Side-chain swaps in a nanobody against a TfoX domain protein

The target is a TfoX N-terminal domain-containing protein from Limisphaerales: MADGSFSQFVREQLDGLPGIAFRRMFGGEGLYLGETFFGILHRGRLYFKTDAASRPDYEAAGMGPFQPNARQCLPAYREVPAAVLEDAAQLSTWAMRAAQCHPQSKAKRSARRRPRR

The starting nanobody, numbered sequentially along its chain, is: DVQLVESGGGLVQPGGSLRLSCAYSGSIFNNGQMDWYRQAPGKERELVAGILVIDPGYADSTNYADSVKGRFTISRDSAKNTVYLQMNSLKPEDTAVYYCNARIDNDRVKGNYWGQGTQVTVSS

Here is the predicted structure of the unmutated complex.
């Protein structure tokens, strides 16, 4: 499948998201909601930004990190599962979650510390 | 147009340290491949270290030539538009001209850019 055909498929799947934009980035495209970078189209695959809260859903689906070449790996970006990619409503939900990810979301979701007084 | 200016080279004894800087201009803050290369007299230019920047808020991907792993560290400071190469435990075979390279492909800028080079000499 040509990269152009996959890019068009992804564009059609995400067409309903307000503020969706696709911008050129080395060898592929960057995905934005407004000014927020959240995803990567590269060599016929789609990757979304993750944080500690969202990454387990990708891992449960067996999805690995973005590796643009043999020496580089970006573990914060994970491949979108085919089942999600093929369901536009679910894909849009995952895209919006990716756009809300924060680099400092390292605290465990199930572990909550009491506020200091 | 993107311009790259290297600095921080000089003469240093074996075992010493230097920090090279590559100051860049233009709109390359959000994403790009920044590399350090070196070239000794009569030899081919070789990749030393690279840093791939995709999202300023997330960790960058770095890579190193085997000959410098554990001794050299590449990093960046986006607020200063600068990429660094920290060189520790320097050896005479590290003597070379060091070049900064930027490969950028986005909606605003597309190109392969080189600095003028900075000399590093490790003398015994």
């Amino acid at each position: 499948m040509a990269d152009g055909s996959f890019s068009q498929f992804v564009r059609e799947q995400l067409d309903g998201l307000p503020g969706i934009a696709f911008r050129r980035m080395f060898g592929g495209e960057g995905l934005y909601l407004g000014e927020t970078f959240f995803g990567i189209l590269h060599r016929g695959r789609l990757y979304f930004k993750t944080d500690a809260a969202s990454r387990p859903d990708y891992e449960a689906a067996g999805m690995g990190p973005f590796q643009p070449n043999a020496r580089q790996c970006l573990p914060a970006y994970r491949e979108v599962p085919a089942a999600v990619l093929e369901d536009a409503a679910q894909l849009s939900t995952w895209a919006m979650r990716a756009a809300q990810c924060h680099p400092q979301s390292k605290a465990k979701r199930s572990a909550r510390r009491r506020p200091r007084r | 147009d993107v311009q790259l200016v290297e600095s921080g080279g000089g003469l240093v004894q074996p075992g010493g340290s230097l920090r090279l800087s590559c100051a860049y201009s233009g709109s390359i803050f959000n994403n790009g491949q920044m590399d350090w290369y070196r070239q000794a007299p009569g030899k081919e230019r070789e990749l030393v270290a690279g840093i791939l920047v995709i999202d300023p808020g997330y960790a960058d991907s770095t890579n190193y030539a085997d000959s410098v792993k554990g001794r050299f560290t590449i990093s960046r400071d986006s607020a200063k538009n600068t990429v660094y190469l920290q060189m520790n435990s320097l050896k005479p075979e590290d003597t070379a001209v060091y070049y900064c390279n930027a490969r950028i492909d986005n909606d605003r800028v597309k190109g392969n850019y080189w600095g003028q080079g900075t000399q590093v000499t490790v003398s015994s």

All structures and binding effects here are computed, not measured, and may be mistaken.

The first mutant carries L52E, which is predicted to underperform the baseline, initially the starting design, by a wide margin. L52 in CDR2 rests against the target's F26 and Q72, whereas the mutant has no reliable pose. A charged carboxylate is probably costly to bury beside an aromatic ring.

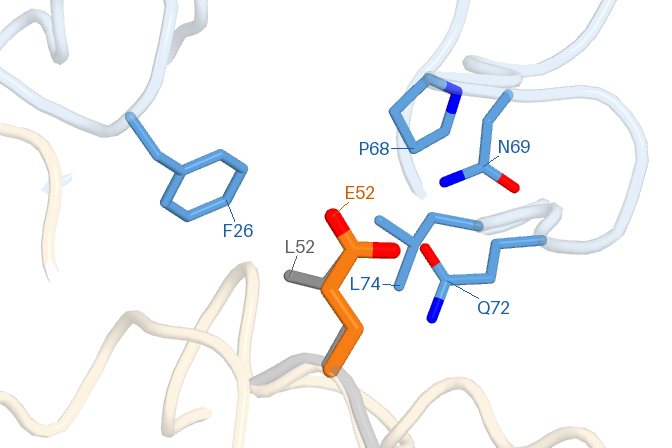
L52E on the baseline pose near target F26 and Q72, with the old side chain gray, the new one orange and target residues blue. Dashes in these pictures mark polar contacts in a single prediction; a bond that most other predictions lack is treated as absent in the text.

Consider D55T with D107V, a pair predicted to worsen binding greatly. D55 in CDR2 forms a salt bridge with target K49 and a hydrogen bond with Y77, while D107 in CDR3 bonds to the target's backbone at R24. No dependable pose emerges. Removing two acids that face basic patches is a plausible cause, though their shares cannot be separated.

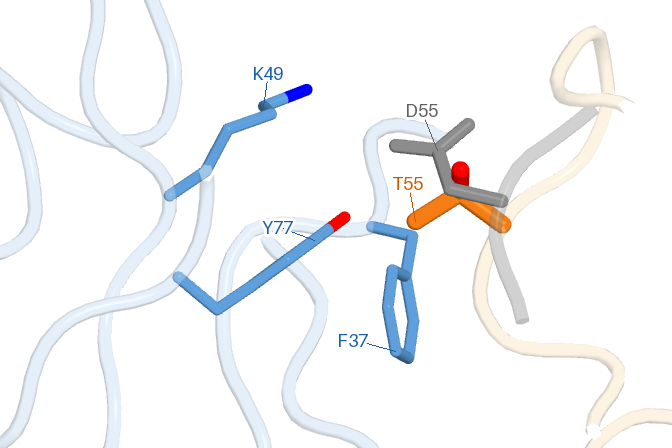
D55T beside target F37, K49 and Y77.

Predicted binding by the N31R, D105Y, D107F mutant trails the baseline badly. N31 in CDR1 only grazes the target, but D105 in CDR3 pairs with target R24 and makes a backbone-to-backbone hydrogen bond with F26. Aromatic rings at 105 and 107 cannot replace the acids' charge, which may be why the model cannot place this mutant convincingly.

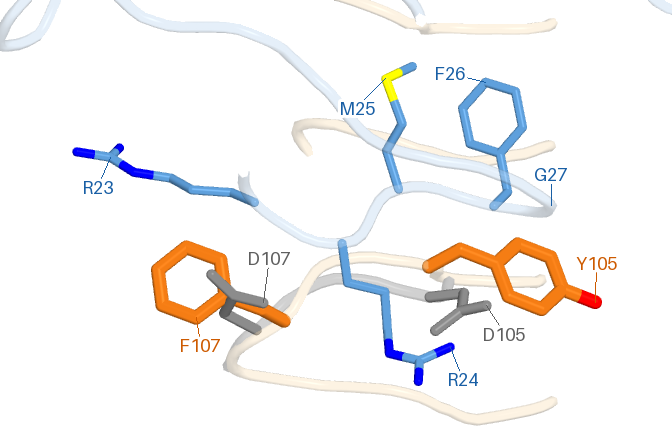
D105Y and D107F on the baseline pose near target R23, R24 and F26.

With V53T in place, the target is predicted to be engaged better than by the baseline. The swap exchanges a methyl for a hydroxyl in CDR2. Neither residue touches the target consistently, so contacts do not explain the gain. V53T joins the baseline.

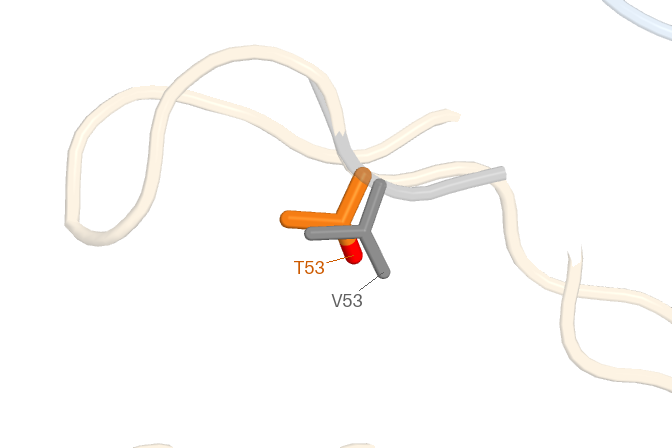
V53T, with no target residue close enough to draw.

Next the binder carries I54V and R108Y, and is expected to underperform the baseline. I54 in CDR2 sits among the target's hydrophobic M25, F37, I40, F66 and L74. The shorter valine keeps only I40 and L74 and adds Y77. In CDR3, position 108 goes from no steady contact to brushing target E29, and D107 loses its packing on target R23. Either swap could be responsible.

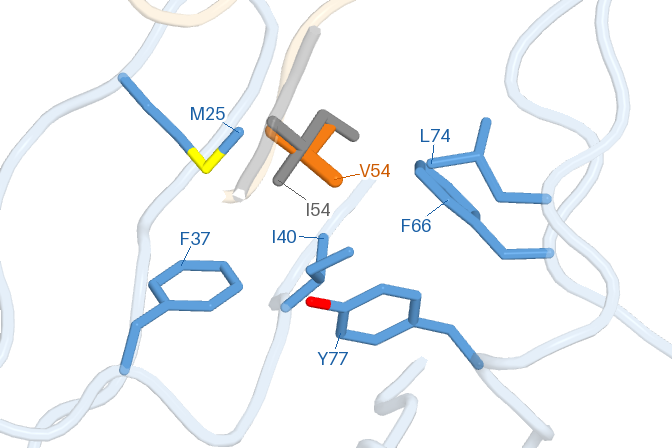
I54V among target M25, F37, I40, F66, L74 and Y77.

Take G57D with D107R, which together worsen computed binding sharply. G57 in CDR2 merely skims target P103, while D107 lies against the target's R23 and R24. The mutant's pose is uncertain, but an arginine at 107 would plausibly be repelled by those two.

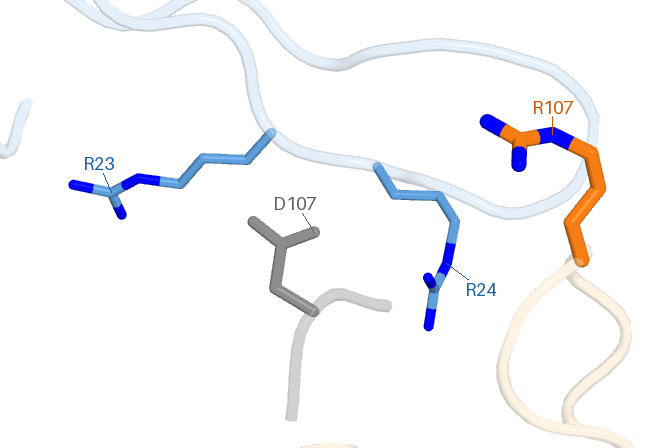
D107R on the baseline pose beside target R23 and R24.

Modelled binding by the L52P, D105L mutant falls far behind the baseline, and no trustworthy pose results. L52 packs against target P68 and Q72 in this baseline, and proline could distort its backbone. Leucine at 105 cannot form the salt bridge to target R24. Either change might suffice.

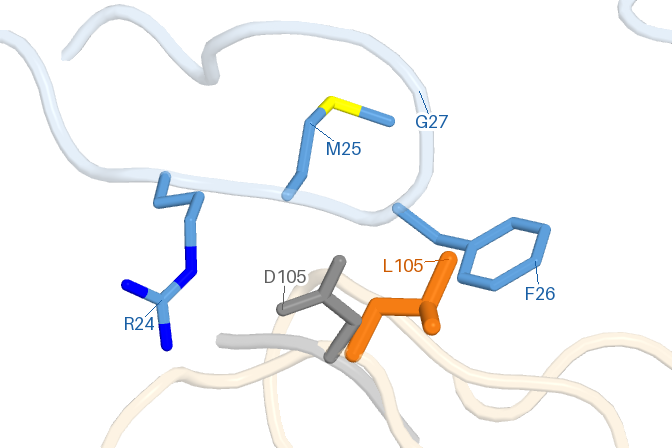
D105L on the baseline pose near target R24 and F26.

With N31W, Q33V and D55V in place, predicted engagement is much poorer than the baseline's. The valines remove the groups that make two polar links, from Q33 in CDR1 to target Q72 and from D55 to target K49. Tryptophan adds bulk at the rim. Without a settled pose, the lost links are only a likely explanation.

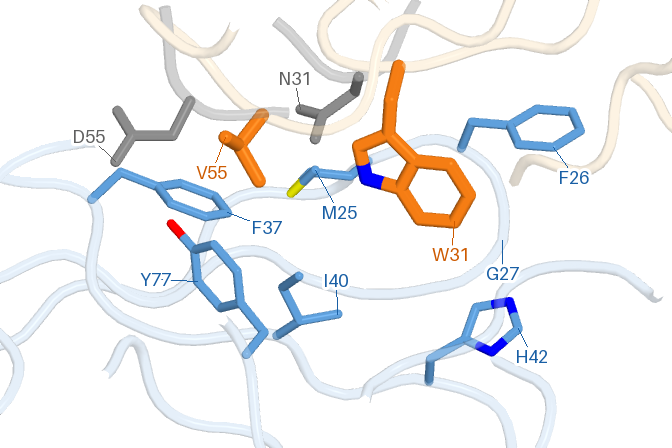
N31W and D55V near target M25, F26, F37 and Y77.

Here the binder carries M34K and I54V, and is predicted to outperform the baseline. Position 34 in CDR1 makes no lasting contact before or after. V54 gives up target I40 and F66, but keeps M25, F37 and L74 and adds Y77. Since I54V also appears in a weaker mutant, valine seems tolerated, with its effect depending on the accompanying swap. Both swaps are carried forward.

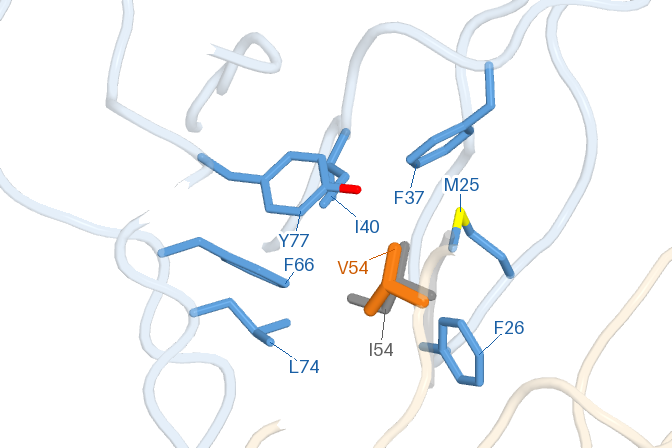
I54V near target M25, F37, L74 and Y77.

Consider G50D, G57D and N106Q, which together are expected to weaken binding. In CDR2, D50 gains a salt bridge to target R71, which glycine hardly touched, and D57 still only skims P103. In CDR3, Q106 loses the backbone hydrogen bond that N106 made to target R24, and D107's contacts shift, leaving R23. The new salt bridge apparently fails to offset the other changes. Because G57D permits a pose here, D107R looks the likelier cause of their earlier joint setback.

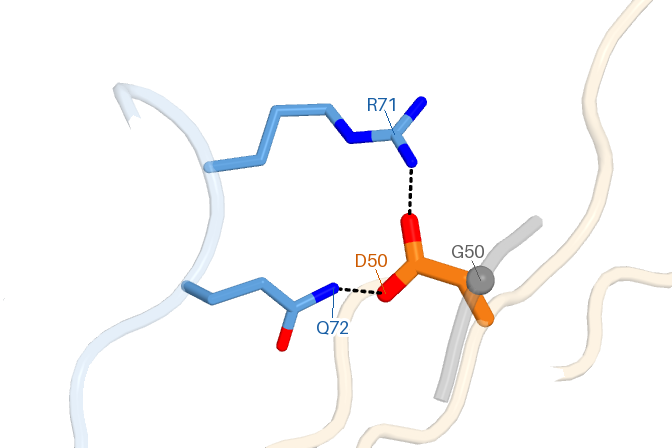
G50D beside target R71 and Q72.

Computed binding by the N31R, G50S mutant trails the baseline. R31 reaches target F37, and V54 regains I40. However, S50 has no steady contact, and target R71 loses both its salt bridge with binder D35 and its packing with framework L47, although it also escapes the like charge of binder R103. Both replacements of G50 alter the contacts of R71, hinting that it needs the room glycine leaves.

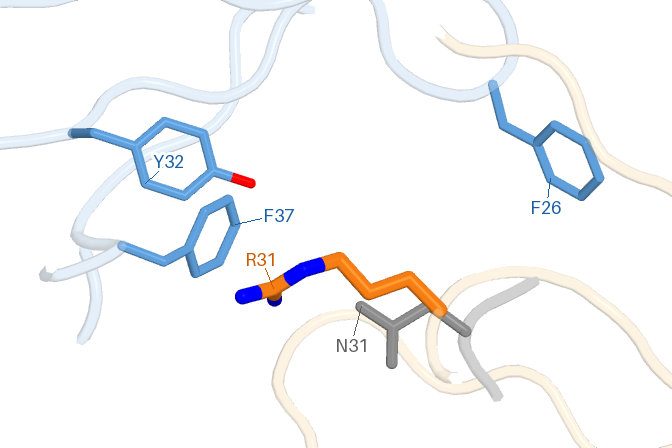
N31R near target F26, Y32 and F37.

With N31F, G57R and Y58F in place, the modelled target is engaged less well than by the baseline. F31 makes no stable contact, and R57 just brushes target T36 and P103. Y58 in CDR2 packs against target K49, A76, Y77 and P103 and hydrogen-bonds to the backbone of T50. Phenylalanine keeps K49 and P103 and adds H102, but loses the rest. The missing hydroxyl is a reasonable, unproven suspect.

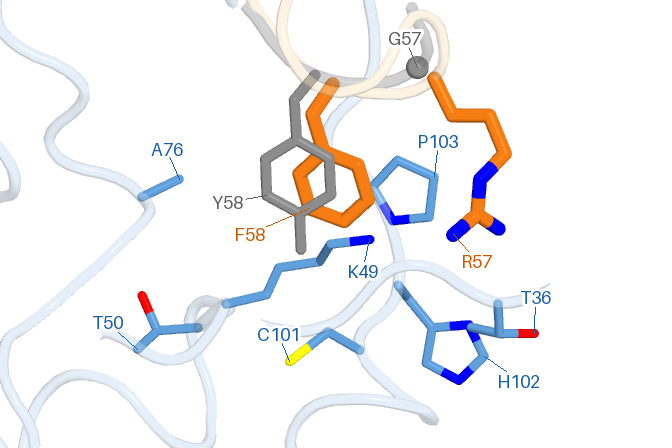
Y58F and G57R near target T36, K49, T50 and P103.

This binder carries I28T, N30R and N31I, all in CDR1, and is predicted to outperform the baseline. Positions 28 and 30 have no steady contact in either form, and position 31 trades a light touch on target F26 for one on M25. These contacts do not account for the gain. All three swaps enter the baseline.

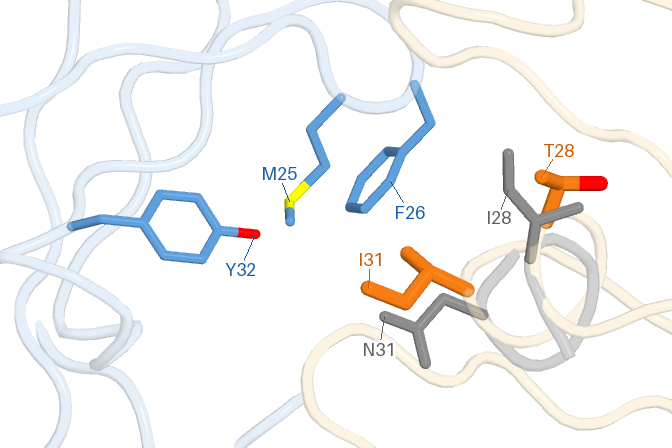
N31I and I28T near target M25, F26 and Y32.

Take I31D with D35Y, a CDR1 pair predicted to worsen binding severely. Tyrosine cannot keep D35's salt bridge to target R71, and aspartate puts a charge where I31 grazed the hydrophobic M25. Both could hurt, and no credible pose is available to distinguish them.

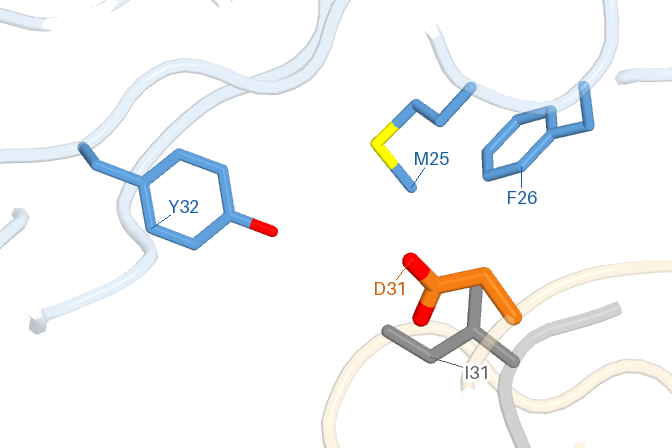
I31D near target M25, F26 and Y32.

Predicted binding by the I51V, Y58L mutant trails the baseline. Position 51 in CDR2 barely reaches target Q72 either way. L58 retains target Y77 and P103 but loses K49, A76, H102 and the T50 hydrogen bond. L52 gains target P68, while D55 loses its bridge to K49. As with phenylalanine, the result suggests that tyrosine's ring and hydroxyl together suit this site.

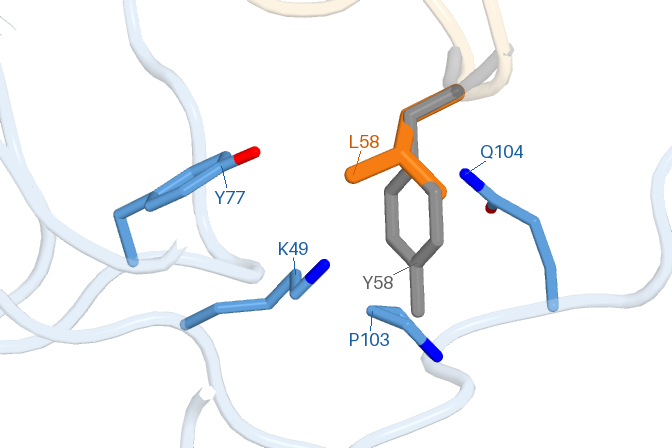
Y58L near target K49, Y77 and P103, with the old binder laid onto the new pose.

The best design combines I28T, N30R, N31I, M34K, V53T and I54V. It is predicted to bind far better than the start, with moderate confidence in its interface.

Its sequence is: DVQLVESGGGLVQPGGSLRLSCAYSGSTFRIGQKDWYRQAPGKERELVAGILTVDPGYADSTNYADSVKGRFTISRDSAKNTVYLQMNSLKPEDTAVYYCNARIDNDRVKGNYWGQGTQVTVSS

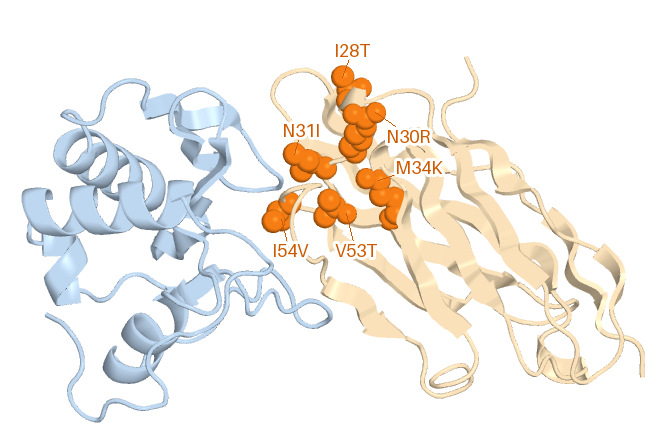
The final complex, with the target pale blue, the binder pale orange and side chains that differ from the start as orange spheres.

The predictions favor acids facing the target's basic residues: binder D35 at R71, D55 at K49, and D105 and D107 at R24. They favor leucine at 52, a branched hydrophobic residue at 54 against target M25, F37 and L74, and tyrosine at 58 bonding to the T50 backbone. Binder Q33 and the framework's S61 and N63 supply hydrogen bonds around target Q72, though the latter two are never varied.

Charge at 52 is the clearest thing to avoid. Mutants that remove the interface acids or replace G50 or Y58 also fare worse in the predictions, although always with other swaps present. The predicted gains come from conserving this core while changing, mostly, residues that make little or no contact with the target.